# Editing a minibinder against a PurM-like domain

The target is a PurM-like C-terminal domain-containing protein from Rhodobacterales.

Target sequence: MAAADLIAGQPQAGDLLVVIGDTQGHLGQSALLAEAFGIEAGPPPPVDLAAEIASAKTLLANRKLVQAARDLGDGGLALTAFRMADAAGLGLMLRSGDIGQLFGEDQARYLVAIRPGDLPNVQAQGVRVTEVGTLGGDTVTLGTDTAPLAELSKLYRTAFATALGV

Starting binder: SKGLDVNDPEVKKDIAFVAQRVFSHMKRTGETDLRKVIIEKAGELIFLSFLFRMAKGKGPKVEDVQNLLFSEEFIDLAIETVEELRAAQ

The predicted pose of the binder on its target:
């Protein structure tokens, strides 16, 4: 059970998205389509217990500033941030267009939403804290492309039903 | 759809990606219902592949993605590929 499961809440429009933990861009075996057919399938990073502890401690130490939190795992920053935004009915802008930053599945990381004025108050405890985007509006921007939230939300919600043939 | 070409390198990548995740999931969980797992994972993976294409600046229109990635042909090919992986291992 991840430390983020102890934090219940939804973000608000204007919130900043922050990653607690280091992102080296290891795509791993569950990584993107580009890797599966012999396109680069970099090795997963080794498990770093100190990093796991530091990231969890940093998350919990800042829990009063955190409006929403999720573990970063399958699908990396892009999928996790979209899920957080979509659940709250908010648009999303992620600043990076780098594939490793957006889809890396590095371990020991959390995505959090915080109010914009609280970023200076976040206390990193031996782990990197990185502002990666913002929540708000009615569009989703990933790198160089933008789509309406409503269209992506529809796609996300219907993907499973479409695969079933309904 | 008529546009699905199993020899297309991009279609092969999508199928292999889905198949590997399904196979790993079934081995980890002991789940034996192949079609159920493929459908559950394919939806997630189809959406993820769209986000990947969007981020690279090469994303097709949403309608085109839906017509391609949500086709029954794509899912059936993913099932066939998982069966081939199982037989090879």

Every structure and outcome here is a computer prediction, and none has been measured.

## Trial 1: R21Y/I39M/M54E/F70Y

In the starting design, our first template, R21 forms a salt bridge with target D74, I39 touches target A163 and L164, and F70 meets target A159 and T162. M54 lies against the target's V140, L142, L152 and D145–A147.

The variant is a poorer predicted binder, with no reliable placement on the target. M54E is a plausible culprit, since it brings a negative charge to a mostly nonpolar patch beside an aspartate, but the four edits cannot be separated.

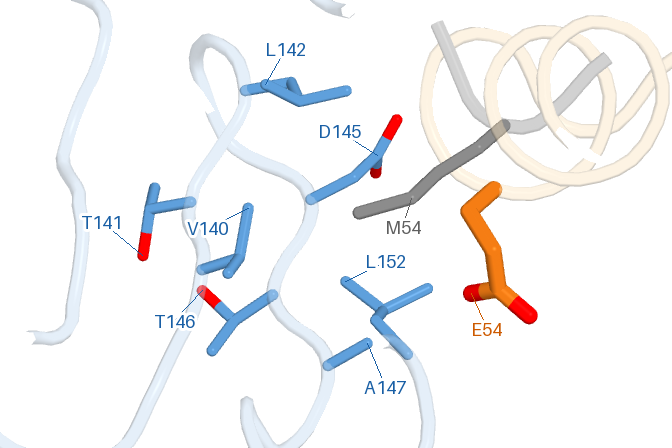
M54E near target V140, L142, D145 and L152, with the old side chain gray, the new one orange and target residues blue. These views use one predicted model apiece and draw its polar contacts as dashes; the text follows the consensus of the predictions, so the two can differ.

## Trial 2: F52Y

F52, on the binder's second helix, contacts target A34, I99 and F103.

Predicted affinity increases, and this becomes the template. The tyrosine keeps I99 and F103 while the pose shifts: binder F17 moves from target L33 to F103, and binder R21 trades target D74 for a hydrogen bond to the L27 backbone. The hydroxyl has no evident partner, so the benefit may come from this reseating.

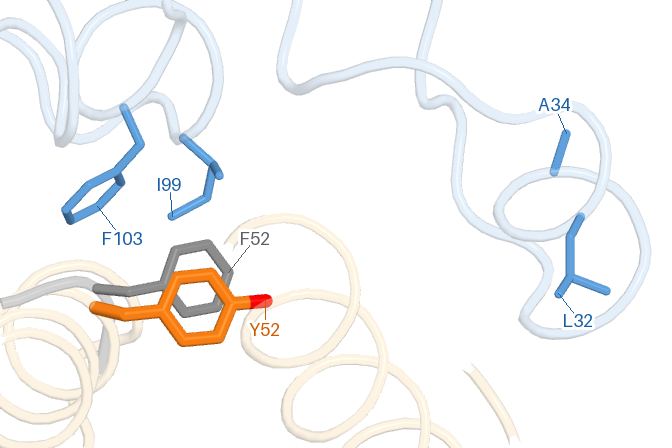
F52Y with target L32, A34, I99 and F103.

## Trial 3: K27R/F47L

Binder K27 hydrogen-bonds to target Q29, while F47 sits among the target's L79, F82, L152, L155 and Y156.

The pair underperforms in silico and is dropped. R27 finds no lasting partner, and L47 no longer reaches L79 or L155. Leucine probably underfills this hydrophobic pocket, though the lost hydrogen bond could also matter.

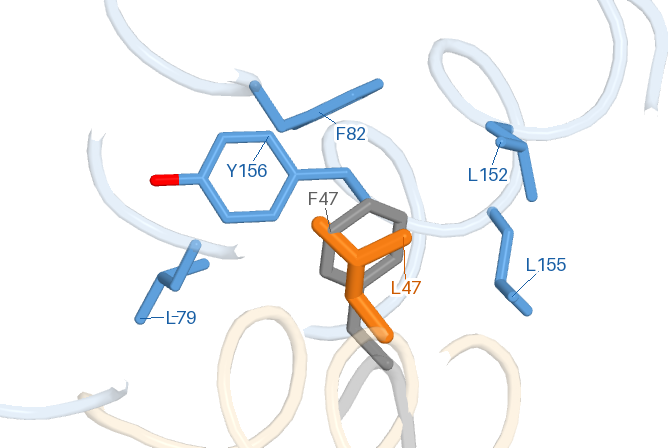
F47L with target L79, F82, L152, L155 and Y156.

## Trial 4: L48F

Next along the binder's second helix, L48 rests against target G75, L79 and F103.

This variant ranks lower, and its docking becomes uncertain. A side chain lying against a glycine is close to the target's main chain, so there may be too little room for a ring. Leucine stays.

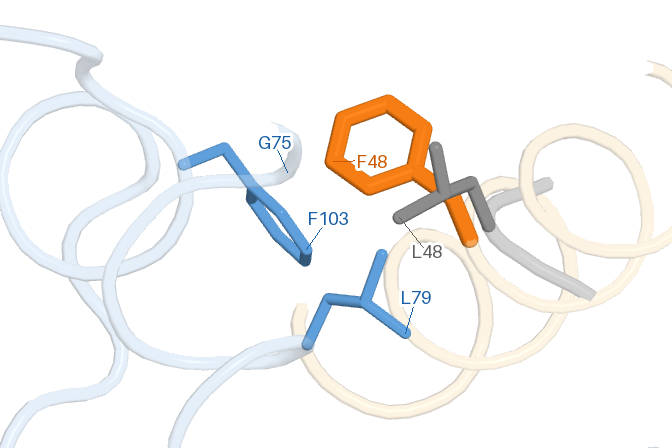
L48F with target G75, L79 and F103.

## Trial 5: R21Q

From the binder's first helix, R21 hydrogen-bonds to the backbone of target L27 and pairs with target E105.

The modelled interaction gets stronger, so Q21 enters the template. It bonds to the backbone of target G75, and binder H25 gains a hydrogen bond to target D74. The shorter polar side chain seems to let the helix settle against this loop, outweighing the lost salt bridge.

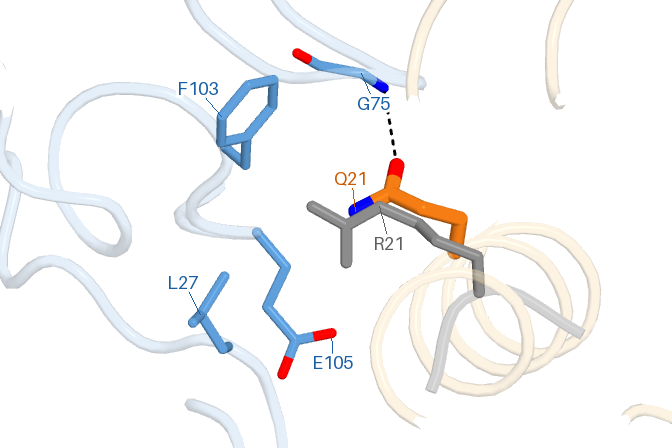
R21Q with target L27, G75, F103 and E105.

## Trial 6: V65F

V65 lies in a binder loop and has no persistent contact with the target.

Predicted affinity decreases, and valine is kept. The phenylalanine does not engage the target either, so the contacts leave this result unexplained.

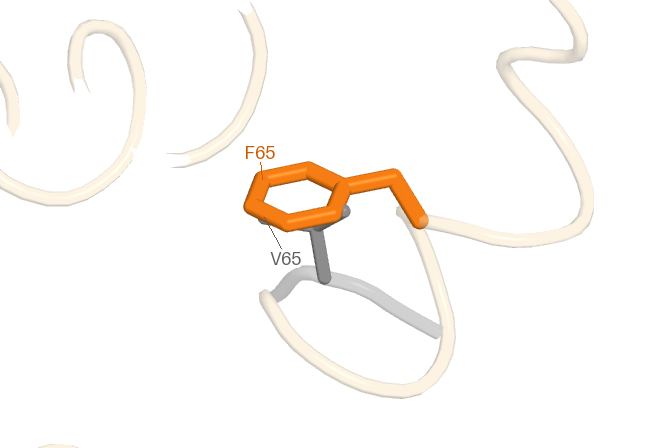
V65F, with no target residue near enough to draw.

## Trial 7: F47H

Binder F47 still occupies the pocket formed by target L79, F82, L152, L155 and Y156.

The histidine variant is a far poorer predicted binder, with no dependable pose, and is discarded. Histidine is aromatic but smaller and more polar, and burying its nitrogens is probably costly. Taken with the leucine variant, this suggests the pocket needs both bulk and hydrophobicity.

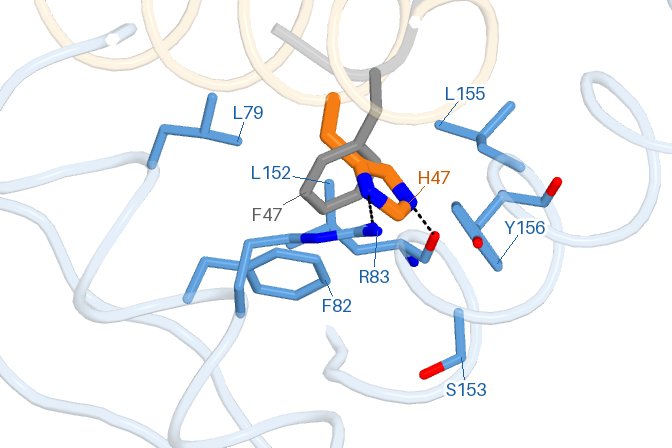
F47H with target residues including L79, F82, L152, L155 and Y156.

## Trial 8: Q66E

Q66, in the binder's loop, leans on target L155 and T162.

The ranking is essentially unchanged, and the template stays as it is. Glutamate only grazes T162, which suggests that the glutamine's contacts contribute little.

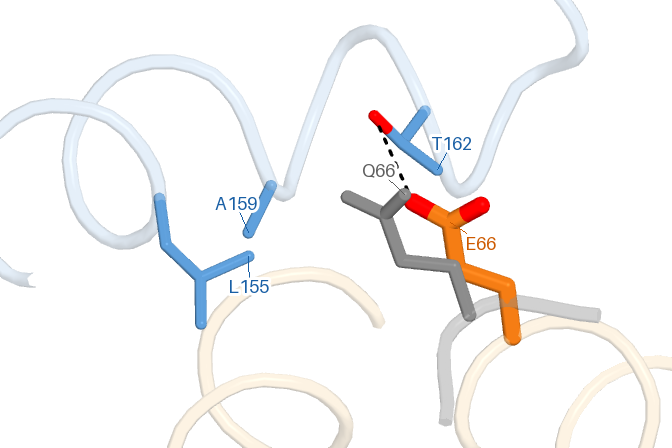
Q66E with target L155, A159 and T162.

## Trial 9: N7K/V11T/S24A/Q66E

Binder N7 and V11 have no regular target partners. S24 hydrogen-bonds to target E105, and Q66 touches target L155 and T162.

Together the edits outperform the template in silico, and all four are carried forward. K7 and T11 stay off the target, E66 again just brushes T162, and A24 rests against E105. Binder Q21 adds a hydrogen bond to the target's F103 backbone, and binder K27 forms a salt bridge with E105.

Alanine favors helices and may free E105 for the lysine. That makes S24A an appealing explanation, particularly as Q66E was neutral alone, but it is not isolated.

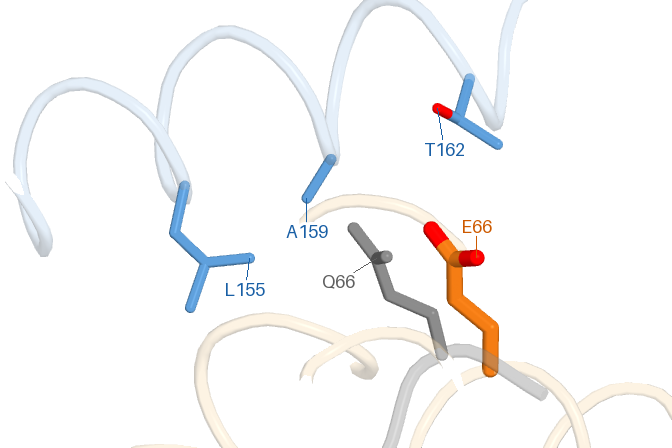
Q66E, one of this trial's edits, with target L155, A159 and T162.

## Trial 10: S49I/L69R

Neither S49, on the binder's second helix, nor L69, in its loop, holds a steady contact with the target.

The result is a better predicted binder and the new template. I49 remains off the interface, but R69 reaches target A163 and G165. Binder A42 now meets target L164, V62 moves to target E151, and V65 reaches target L155. Arginine's length may help seat the loop, although isoleucine could contribute from within the binder.

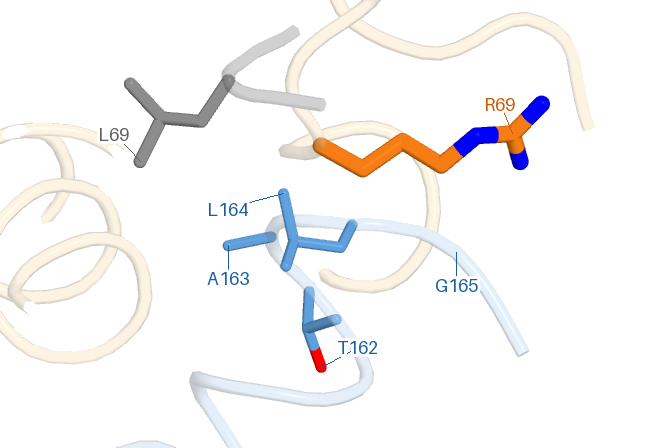
L69R with target T162, A163, L164 and G165, the old binder overlaid on the new pose.

## Trial 11: Q21L

Binder Q21 now hydrogen-bonds to the target backbone at both G75 and F103.

With leucine, the modelled interaction gets weaker, so glutamine remains. L21 only skims target L27 and E105, the pose shifts, and binder H25 loses its bond to target D74. A new salt bridge from binder R28 to E105 apparently cannot compensate. Leucine is similar in size to glutamine, so the missing hydrogen bonds are the likely cause.

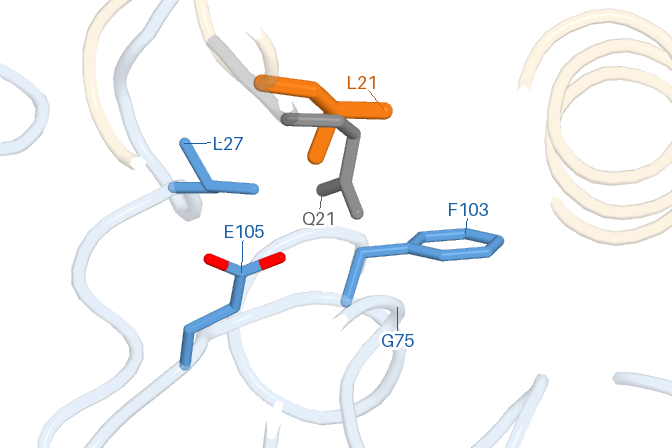
Q21L with target L27, G75, F103 and E105.

## Trial 12: F50W/M54D

Binder F50 lies against target L152 and L155, and M54 against target L142, L152 and D145–A147.

Predicted affinity decreases sharply, no trustworthy pose emerges, and neither edit is kept. Tryptophan may be too bulky, while aspartate puts charge where methionine offered a flexible nonpolar chain. This echoes M54E, though neither acidic residue was tried alone.

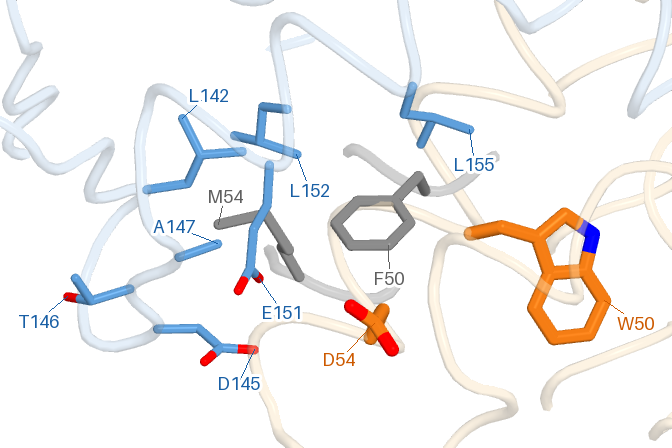
F50W/M54D overlaid on the template's pose, with target residues including L142, D145, L152 and L155.

## Trial 13: R69I

In the template, binder R69 contacts target A163 and G165.

The variant ranks far lower, and arginine is retained. I69 makes no lasting contact, and the backbone hydrogen bond between binder F70 and target A163 disappears, along with the A42 contact and the distant K27 salt bridge. Like the original leucine, isoleucine seems unable to reach the target, and its branching near the backbone may also disturb the loop.

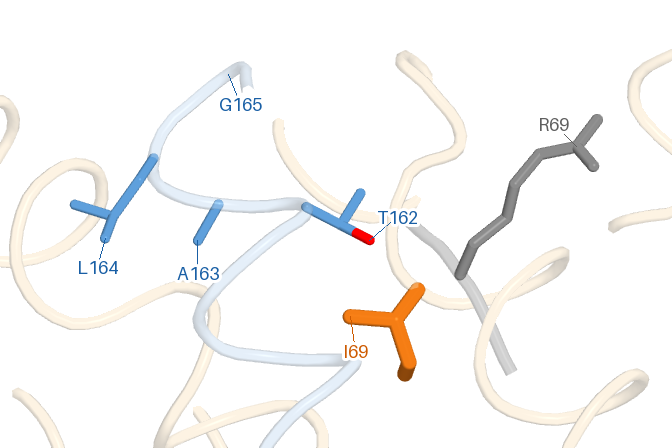
R69I with target T162, A163, L164 and G165.

## Trial 14: F17V/L48Q

Binder F17 touches target F37 and F103, and L48 touches target G75, L79 and F103.

The pair underperforms by a wide margin in silico and is set aside. In a shifted pose, V17 meets target A31 and L32, Q48 keeps only L79, and binder Q21 loses its bonds to the target backbone. Both edits take hydrophobic surface away from F103, which plausibly unseats the binder, though their shares are unknown.

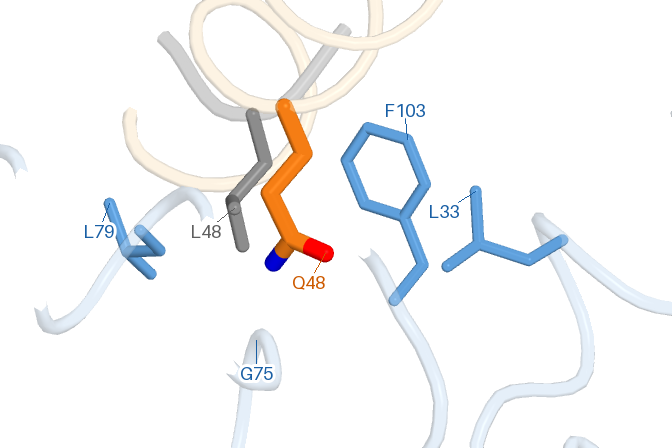
L48Q with target L33, G75, L79 and F103.

## Trial 15: K41N/V65F

Binder K41 forms a salt bridge with target D74, and V65 now touches target L155.

This combination ranks higher and becomes the template. N41 has no steady partner, F65 lies against L155, and binder E66 gains a salt bridge with target K154, while some contacts with target A163 and L164 are lost. V65F lowered predicted affinity when position 65 was off the target, so the ring may suit the repositioned loop better. K41N could also be responsible.

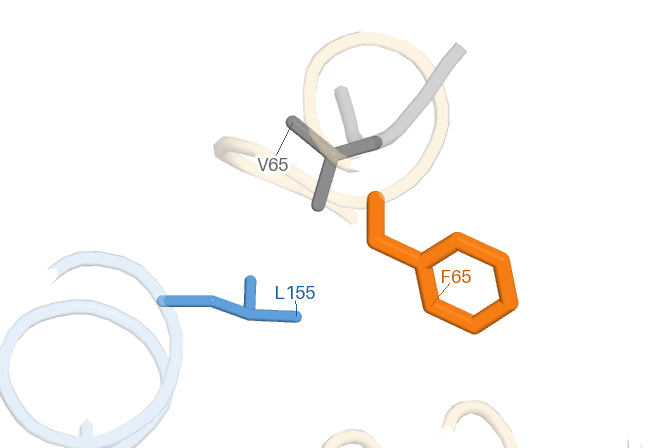
V65F with target L155.

## The final design

The last template is the best of the run and a far better predicted binder than the start, with a confidently modelled interface. It carries N7K/V11T/R21Q/S24A/K41N/S49I/F52Y/V65F/Q66E/L69R.

Final binder: SKGLDVKDPETKKDIAFVAQQVFAHMKRTGETDLRKVIIENAGELIFLIFLYRMAKGKGPKVEDFENLRFSEEFIDLAIETVEELRAAQ

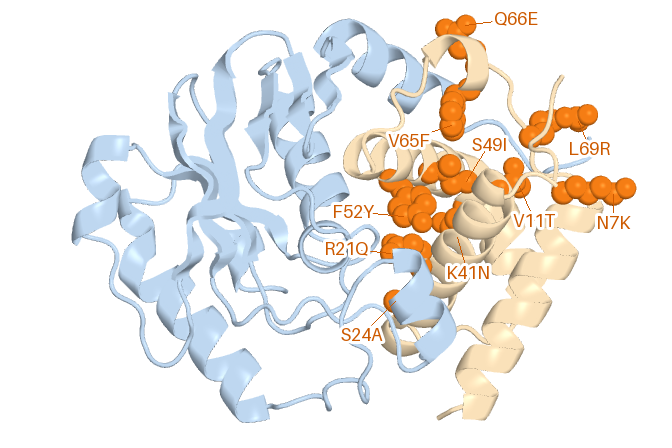
The final complex, with the target pale blue, the binder pale orange and side chains that differ from the start as orange spheres.

## What this target wants

The predictions favor a hydrophobic core on the binder's second helix: phenylalanine at 47 in the pocket around target F82 and Y156, leucine at 48 against target G75, and tyrosine at 52 by target I99 and F103. Binder F17, F50, L51 and M54 complete this surface, though none was tested alone.

Beside that core, they favor glutamine at binder position 21 to bond with the target backbone, with H25 and R28 meeting target D74 and K27 meeting target E105. In the binder's loop, arginine is much preferred to isoleucine at 69, although it is not among the final contacts. F65 and E66 face target L155 and K154, but were adopted only alongside other edits.

The predictions argue against histidine at binder position 47, phenylalanine at 48 and leucine at 21. On evidence from combined edits only, they also discourage smaller side chains at 17 and 47, a polar one at 48, tryptophan at 50 and acidic residues at 54.